Student: What catches my eye on this target, the DUF6166 domain-containing protein from Salinirubrum litoreum, is a glutamate on a helix, with an arginine just before it and a valine just after. The target's sequence is: MYDENPTHRPPLTGYRGRYAHRHAIVERLPDRTRLSPARSRTLRTHSRGFEWGYAGSGPSQLGLAILLDYTRDEAVALDYYQAFTREVITGLDGTWELSTAEIDTVLRALGVTTPNRVTSRTAQERLDG
The binder, a minibinder of 63 residues, starts as: MERLSDRETLRRLVELVFERNPHGSFFTNFRRVRALAKARGLPEDLFVEAYEEAYREYLRRRR

In silico complex, binder last:
Amino acid sequence: MYDENPTHRPPLTGYRGRYAHRHAIVERLPDRTRLSPARSRTLRTHSRGFEWGYAGSGPSQLGLAILLDYTRDEAVALDYYQAFTREVITGLDGTWELSTAEIDTVLRALGVTTPNRVTSRTAQERLDG
Amino acid sequence: MERLSDRETLRRLVELVFERNPHGSFFTNFRRVRALAKARGLPEDLFVEAYEEAYREYLRRRR
């Protein structure tokens, strides 16, 4: 379980990816807590770790992990992570930052309702979405 | 009235960036238009709206 709730943690402003000692590290901003692949891998396993800048299993795991973390909605994450990966993760390079405003814009363009609303209703209505 | 003119200006900016960068990633093109819009003092909410609208159309054409 998280050690803090939203009222005790600074609001999420984005994610940052970088390499350290050949290991990909993704962190939430501004608090720099590490985004682990563990939760997303439990939901759907593509890779043990994160990669970016191309289409493949590492990037797919990252796309799923970011969407799951950001939306807190498993159905939305499953429904849209492949498109999110294609449009966002494949375009990342080296060290990068990805703001919540940028994620919101991509998700709305893909047809996802904003994170303030539960979008599982839409995914539930499609079931296969 | 200014909002309507701003929407049209933003639509043209987005179209020009997409035309000049037909294979640009979402983030590269988004950031290009944002920089141009900011330099012109155009409202952030209208920029986001215009970009989303154009990007949906762009995706449709690229598929």
């Amino acid at each position: 379980m998280y050690d803090e709730n939203p009222t005790h943690r600074p609001p999420l402003t984005g994610y940052r990816g970088r390499y350290a000692h050949r290991h990909a590290i993704v962190e939430r901003l501004p608090d720099r807590t590490r985004l682990s692949p563990a939760r997303s891998r439990t939901l759907r396993t593509h890779s043990r770790g994160f990669e970016w800048g191309y289409a493949g299993s590492g990037p797919s795991q990252l796309g799923l992990a970011i969407l799951l973390d950001y939306t807190r909605d498993e159905a939305v994450a499953l429904d849209y992570y492949q498109a999110f990966t294609r449009e966002v993760i494949t375009g990342l390079d080296g060290t990068w930052e990805l703001s919540t405003a940028e994620i919101d814009t991509v998700l709305r363009a893909l047809g996802v309702t904003t994170p303030n609303r539960v979008t599982s209703r839409t995914a539930q209505e499609r079931l296969d979405g | 009235m200014e909002r309507l003119s701003d929407r049209e200006t933003l639509r043209r900016l987005v179209e020009l960036v997409f035309e000049r960068n037909p294979h640009g990633s979402f983030f590269t093109n988004f950031r290009r238009v944002r920089a141009l819009a900011k330099a012109r003092g155009l409202p952030e909410d209208l920029f986001v709206e215009a970009y989303e609208e154009a990007y949906r159309e762009y995706l449709r054409r690229r598929r």

Tutor: That glutamate is Glu87, between Arg86 and Val88. An acid attracts positive charge and hydrogen-bond donors, while a valine prefers greasy company, so a binder here meets mixed demands. Keep in mind that the structures and the direction of every binding change are computed, and no measurement has confirmed them. We compare each mutant with the incumbent, the best design so far. The starting design has no reliable modelled pose, so we can't yet say what its residues touch.

Student: Then take Phe27 to Tyr, on the binder's second helix. With no pose, I can't name any contacts for Phe27. Is binding higher or lower after this mutation?

Tutor: Neither; it is predicted to be essentially the same, and the incumbent stays. Tyr27 has no dependable pose either. The mutation keeps the aromatic ring and adds a hydroxyl, but no contacts are available to explain the result.

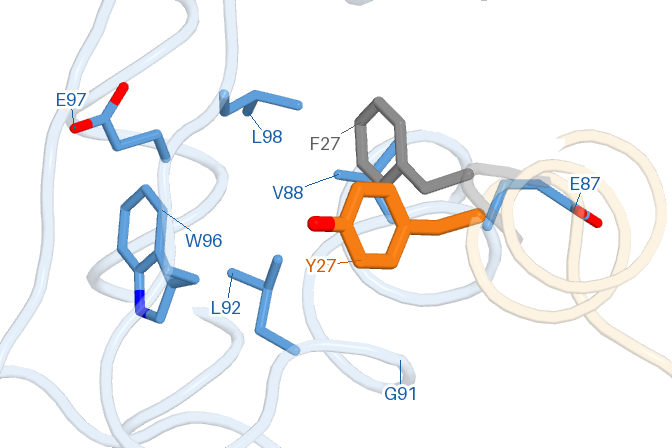
Phe27 to Tyr in the binder, with the old side chain gray, the new one orange, and target residues including Glu87, Val88 and Leu92 blue. These views use one predicted model apiece and draw its polar contacts as dashes; the discussion ignores those that don't recur across predictions.

Student: Next is Arg31 to Asn, also on helix 2. Again I can't say what Arg31 touches. What's the verdict?

Tutor: Unfavourable, with weaker predicted binding, so the incumbent stays. The mutant still lacks a reliable pose. The mutation removes a positive charge and shortens the side chain, but without contacts we can't tell which matters, if either.

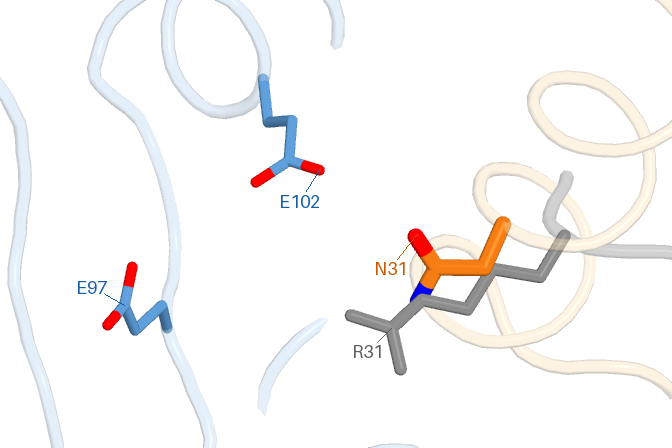
Arg31 to Asn in the binder, near Glu97 and Glu102 of the target.

Student: Suppose we put in Phe27 to Tyr again, now with Leu59 to Met on helix 3. Neither old residue has known contacts. Gain, loss, or no real change?

Tutor: No real change is predicted, and the incumbent stays. There is still no trustworthy pose, so the contacts can't say whether the two mutations do nothing or offset each other.

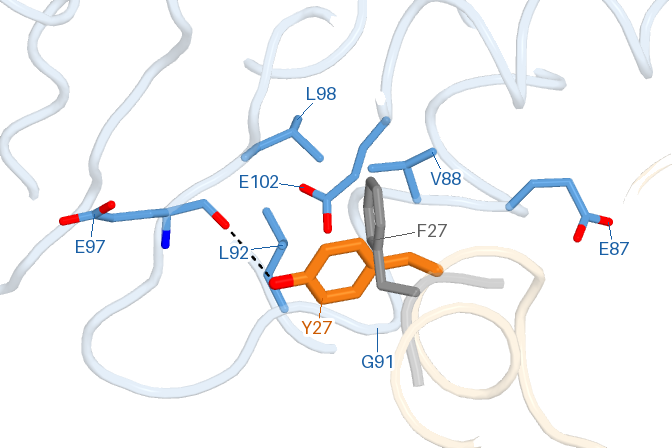
Phe27 to Tyr in the binder, with target residues including Glu87, Leu92, Leu98 and Glu102.

Student: What about Phe27 to Leu alone? It swaps a flat ring for a smaller, branched greasy side chain. Higher or lower?

Tutor: Higher, and by a large margin in the prediction. This mutant becomes the incumbent, and it comes with a confident pose. Leu27 nestles against Val88, Leu92, Leu98 and Glu102 of the target, and its backbone hydrogen-bonds to the backbone of Glu87. Since this is a single mutation, the gain belongs to it. Probably a compact greasy side chain suits this patch better than an aromatic ring.

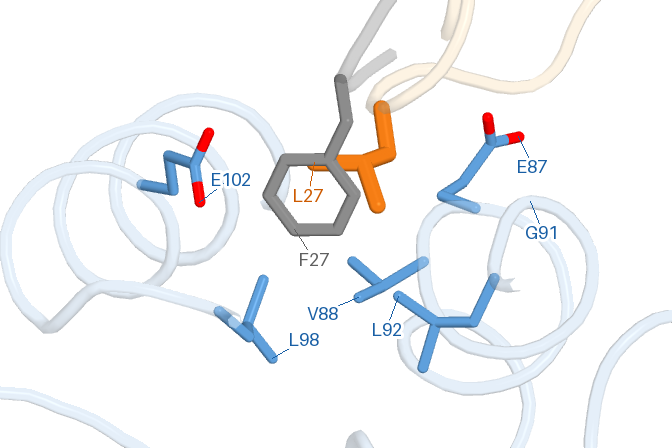
Phe27 to Leu in the binder, among Val88, Leu92, Leu98 and Glu102 of the target.

Student: Now I can see contacts. The mutant with Phe26 to Val and Leu27 to Thr changes two neighbours. Phe26 lies against the target's Glu87, Thr105, Val106 and Ala109, and its backbone hydrogen-bonds to Glu87. Leu27 has the contacts you just described. What's the verdict?

Tutor: Strongly unfavourable: predicted binding is far weaker, and the incumbent stays. The confident pose is gone. Both mutations shrink the side chain, and threonine is also more polar, so lost greasy contact is a likely cause. We can't divide the blame between them.

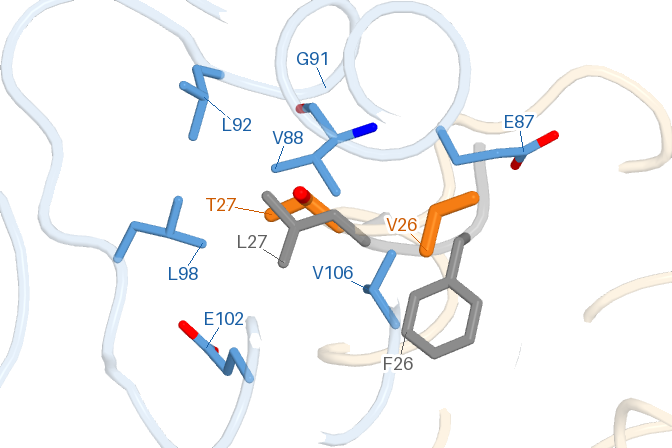
Phe26 to Val and Leu27 to Thr, laid onto the earlier design's pose, near Glu87, Leu98 and Val106 of the target.

Student: Say we engineer Phe26 to Glu and Arg34 to Gln into the binder. Phe26 has the contacts I listed, and Arg34, further along helix 2, forms a salt bridge with the target's Glu102. Gain, loss, or no real change?

Tutor: A large predicted loss, so the incumbent stays. No confident pose remains. Glu26 would put a negative charge where Phe26 met Glu87, and Gln34 has no charge to offer Glu102. Either could hurt, and this mutant doesn't separate them.

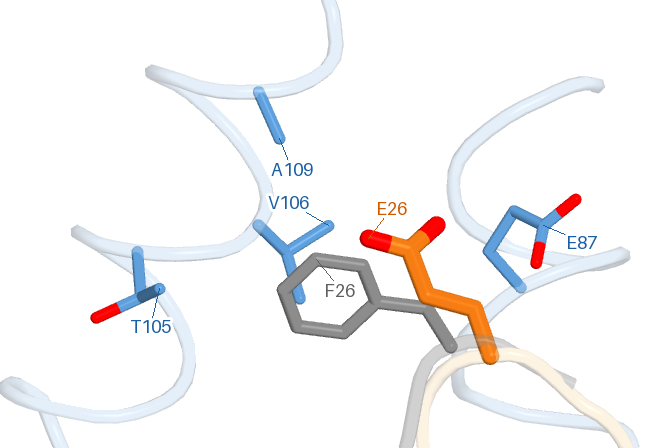
Phe26 to Glu, laid onto the earlier design's pose, near Glu87, Thr105, Val106 and Ala109 of the target.

Student: Next, Ser25 to Thr with Glu52 to Ala. Ser25, in the loop before helix 2, rests on the target's Glu87. Glu52, on helix 3, sits against Thr105 and Arg108 and forms a salt bridge with Arg108. Higher or lower?

Tutor: Much lower, by the prediction, and the incumbent stays. Thr25 only grazes Arg86, Glu87, Thr90 and Gly91. Ala52 still meets Thr105 and Arg108, but the salt bridge is lost, and the binder's Arg63 now lies close to Arg86, a like charge. Perhaps alanine is too small to make up for what glutamate gave, though the pairing leaves that open.

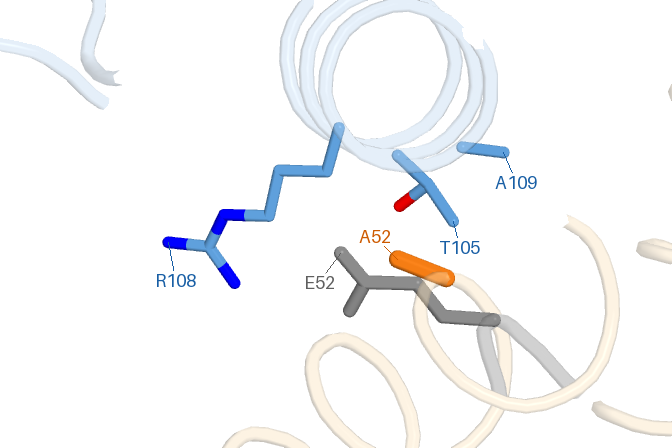
Glu52 to Ala in the binder, facing Thr105, Arg108 and Ala109 of the target.

Student: Then Arg34 to Asn and Leu59 to Lys. Arg34 pairs with the target's Glu102, while Leu59 makes only marginal contact with Glu87, Ala109 and Leu110. What's the verdict?

Tutor: Unfavourable, with weaker predicted binding, and the incumbent stays. Asn34 makes no lasting contact with the target, and Lys59 only brushes Leu110. Losing the charge pair with Glu102 is a plausible reason, but Lys59 may share the blame.

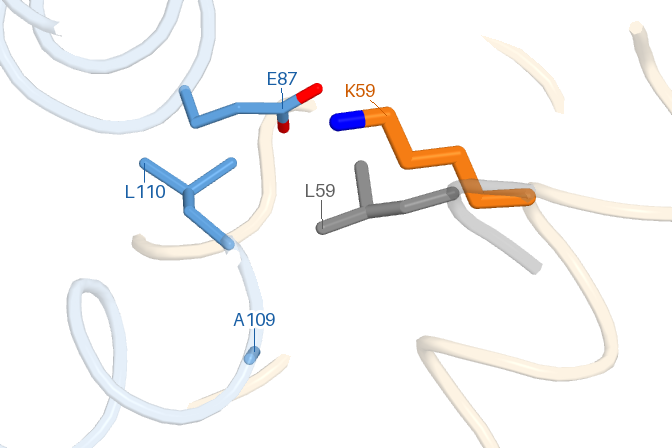
Leu59 to Lys in the binder, near Glu87, Ala109 and Leu110 of the target.

Student: Arg31 to Lys looks gentle, since it keeps the charge. It comes with Arg62 to His on helix 3. Arg31's side chain hydrogen-bonds to the backbone of the target's Glu97 and forms a salt bridge with Glu102; Arg62 pairs with Glu87. Gain, loss, or no real change?

Tutor: A loss, and a large one in the prediction. The incumbent stays, and the mutant has no confident pose. Lysine has fewer hydrogen-bond donors than arginine, and histidine is often uncharged, so either swap could weaken the contacts with these acids.

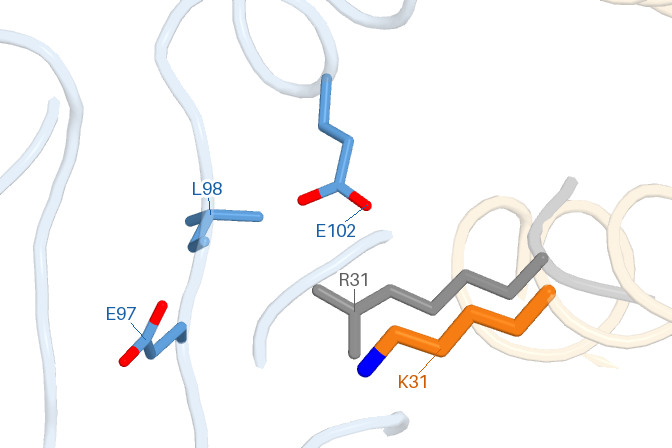
Arg31 to Lys in the binder, near Glu97, Leu98 and Glu102 of the target.

Student: Here's a triple: Ser25 to Pro, Phe30 to Tyr and Arg31 to Met. Ser25 touches the target's Glu87, Phe30 leans on Glu102 and Thr105, and Arg31 holds Glu97 and Glu102. Is binding higher or lower?

Tutor: Lower, and far lower as predicted; the incumbent stays. The pose is no longer reliable. Methionine can't replace arginine's charge beside Glu102, which is one likely factor, but three mutations arrived together.

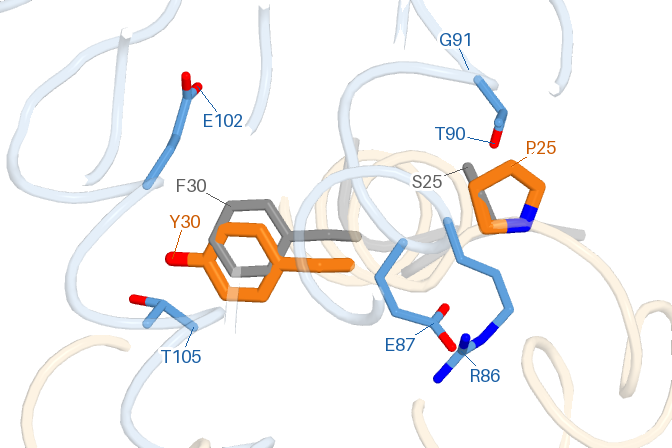
Ser25 to Pro and Phe30 to Tyr in the binder, near Glu87, Gly91, Glu102 and Thr105 of the target.

Student: Another triple: Asn21 to Tyr, Ser25 to Thr and Thr28 to Gln. Asn21, in the loop, has no steady contact, Ser25 rests on the target's Glu87, and Thr28 on helix 2 just reaches Gly91. What's the verdict?

Tutor: Favourable: binding is predicted to improve, and this mutant becomes the incumbent. The side chain of Thr25 now hydrogen-bonds to the backbone of Glu87, and that of Gln28 to the backbone of Gly91. Tyr21 still has no steady contact, and Leu27 gives up Leu92. Gln28's longer polar side chain probably helps it reach Gly91, though the gain belongs to the set.

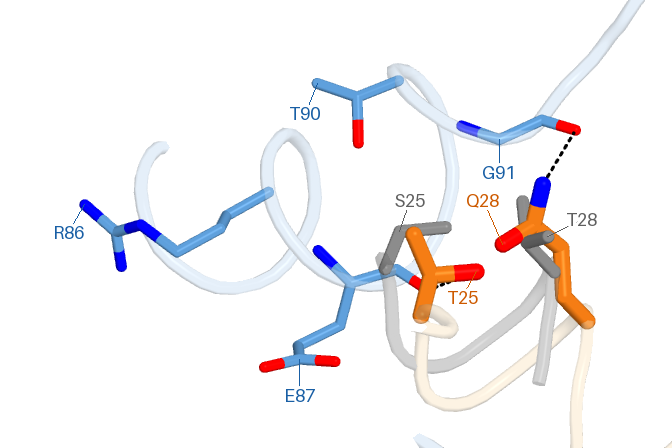
Ser25 to Thr and Thr28 to Gln in the binder, near Arg86, Glu87, Thr90 and Gly91 of the target.

Student: On helix 3, suppose we combine Tyr55 to Trp with Arg56 to Gln. Tyr55 hydrogen-bonds to the target's Glu87, and Arg56 has only slight contact with Ala109. Gain, loss, or no real change?

Tutor: A gain, according to the prediction, and we have a new incumbent. Trp55 trades the hydrogen bond for broad contact with Glu87 and Ala109, while Gln56's side chain hydrogen-bonds to the backbone of Ala109. Trp's larger aromatic surface may help, but the two mutations aren't separated.

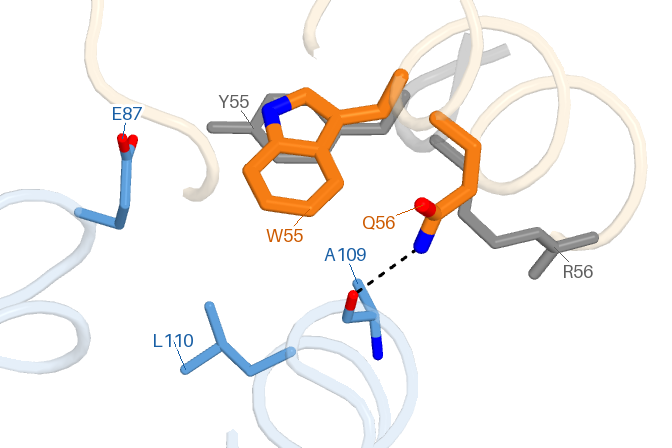
Tyr55 to Trp and Arg56 to Gln in the binder, near Glu87, Ala109 and Leu110 of the target.

Student: Now Thr25 to His, Arg31 to Gln and Val48 to Tyr. Thr25 holds the target's Glu87, Arg31 holds Glu97 and Glu102, and Val48 on helix 3 lightly touches Arg108. Higher or lower?

Tutor: Much lower in the prediction, so the incumbent stays. Again the confident pose disappears. Gln31 is polar but uncharged, so it can't form a salt bridge with Glu102; that may contribute, alongside the other two changes.

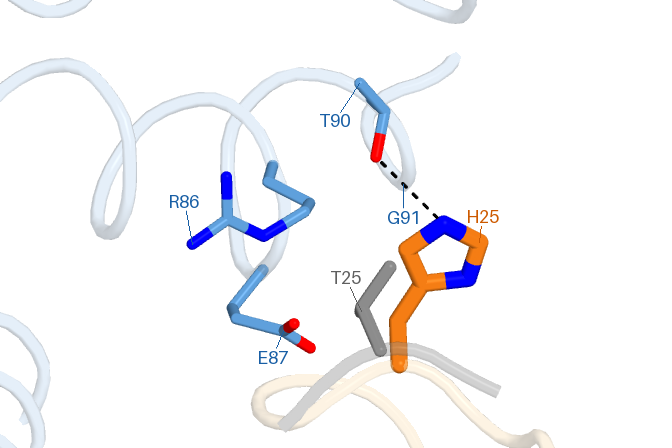
Thr25 to His in the binder, near Arg86, Glu87, Thr90 and Gly91 of the target.

Student: Next come Thr25 to Arg, Glu52 to Pro and Gln56 to Asn. Thr25 contacts the target's Glu87, Glu52 pairs with Arg108, and Gln56 bonds to the backbone of Ala109. What's the verdict?

Tutor: Unfavourable: binding is predicted to be weaker, and the incumbent stays. Arg25 still lies on Glu87 but loses the hydrogen bond. Pro52 touches Thr105, Arg108 and Ala109, Asn56 keeps its bond to Ala109, and the binder's Tyr51 gains contact with Thr105. Proline generally fits poorly within a helix, which might outweigh those contacts.

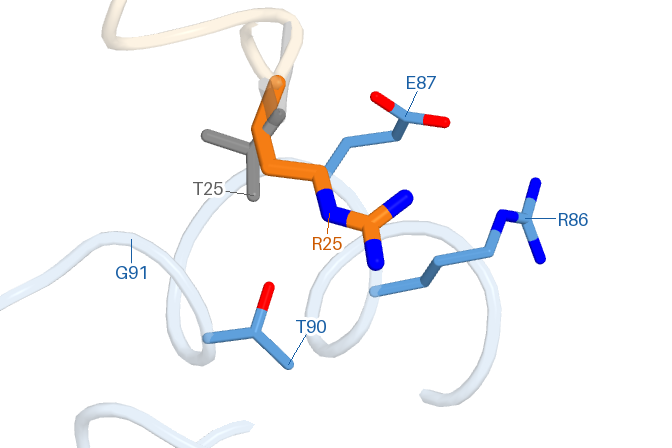
Thr25 to Arg in the binder, near Arg86, Glu87, Thr90 and Gly91 of the target.

Student: Say we make Phe30 to Glu and Gln56 to Ile. Phe30 rests on the target's Thr105, and Gln56 bonds to Ala109. Gain, loss, or no real change?

Tutor: A large loss is predicted, and the incumbent stays. Glu30 sits close to Glu102, and Arg34 loses its salt bridge with that same residue. Ile56 lies against Ala109 without the hydrogen bond, while Leu59 picks up Glu87. Repulsion between the two acids is a likely cause, though Ile56 could add to it.

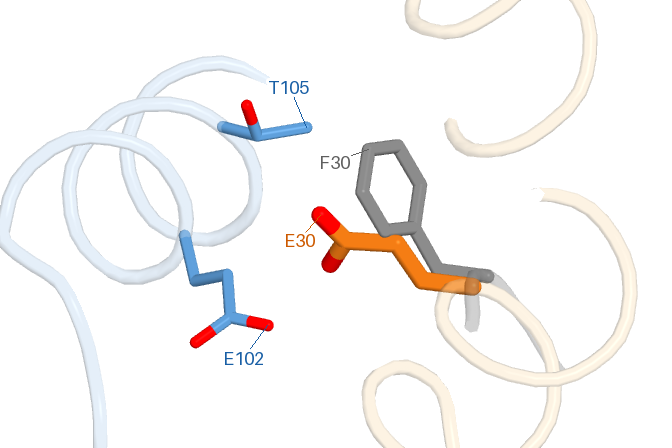
Phe30 to Glu in the binder, near Glu102 and Thr105 of the target.

Student: And Gln28 to Phe with Phe30 to Val? Gln28 bonds to the backbone of the target's Gly91 and lies against it; Phe30 covers Thr105. Higher or lower?

Tutor: Far lower, the prediction says, and the incumbent stays. No reliable pose survives. Phe28 can't make a side-chain hydrogen bond to Gly91, and Val30 offers less surface to Thr105, so both are suspects.

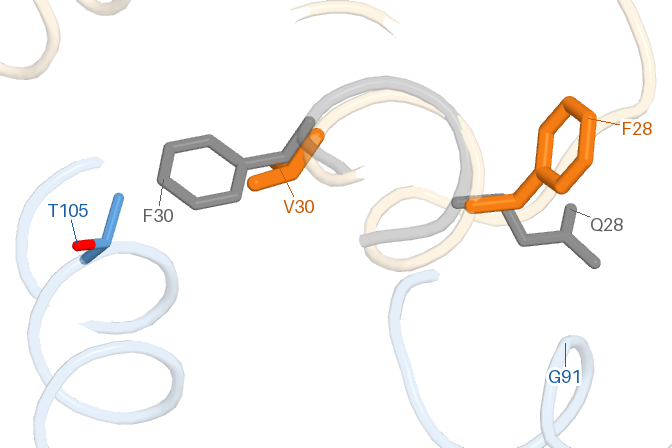
Gln28 to Phe and Phe30 to Val, laid onto the earlier design's pose, near Gly91 and Thr105 of the target.

Student: Now Glu52 to Ile with Leu59 to Met. Glu52 pairs with the target's Arg108, and Leu59 has no steady contact. What's the verdict?

Tutor: Favourable, with better predicted binding, and this mutant becomes the incumbent. Ile52 lies against Thr105, Arg108 and Ala109, the binder's Glu49 now forms a salt bridge with Arg108, Trp55 adds Leu110, and Met59 just meets Glu87. Perhaps Ile52 adds greasy contact while Glu49 supplies the charge, but Met59 came along too.

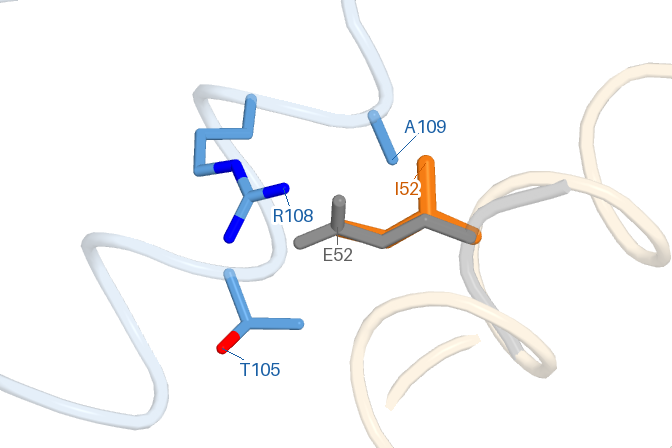
Glu52 to Ile, with the old binder laid onto the new pose, near Thr105, Arg108 and Ala109 of the target.

Student: So where does that leave us?

Tutor: That incumbent is the overall best, predicted to bind far better than the start, with a confident modelled interface. Its sequence is: MERLSDRETLRRLVELVFERYPHGTFLQNFRRVRALAKARGLPEDLFVEAYIEAWQEYMRRRR

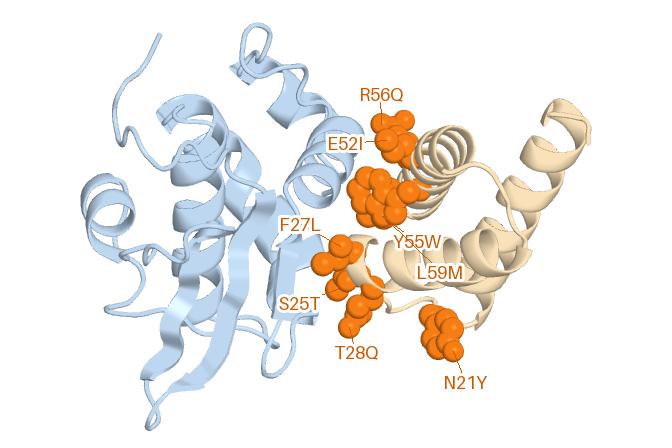
The whole final complex, with the target pale blue, the binder pale orange, and side chains that differ from the start as orange spheres.

Student: What does this target want from a binder, then?

Tutor: The predictions favor a greasy core on helix 2: Leu27 by Val88 and Leu98, with Phe26 and Phe30 reaching toward Thr105. Leu27 has the clearest support, from a single mutation. Smaller or acidic replacements at 26 and 30 appear only in losing mutants, always with other changes.

Around that core, they favor arginine at 31 and 34 facing Glu102. Every replacement tried there lost, though only Arg31 to Asn was tested alone, before there was a pose. Thr25 and Gln28 suit the backbone of Glu87 and Gly91.

On helix 3, the favored pattern is Trp55 over Glu87, Ala109 and Leu110, Gln56 bonding to Ala109, and Ile52 beside Arg108 with Glu49 supplying the charge. Those gains came in combinations, so each residue's share is uncertain.

What to avoid, on these predictions, is an acid near Glu102, lost positive charge at 31 or 34, and alanine or proline at 52, with the caution that those last two also came with other mutations.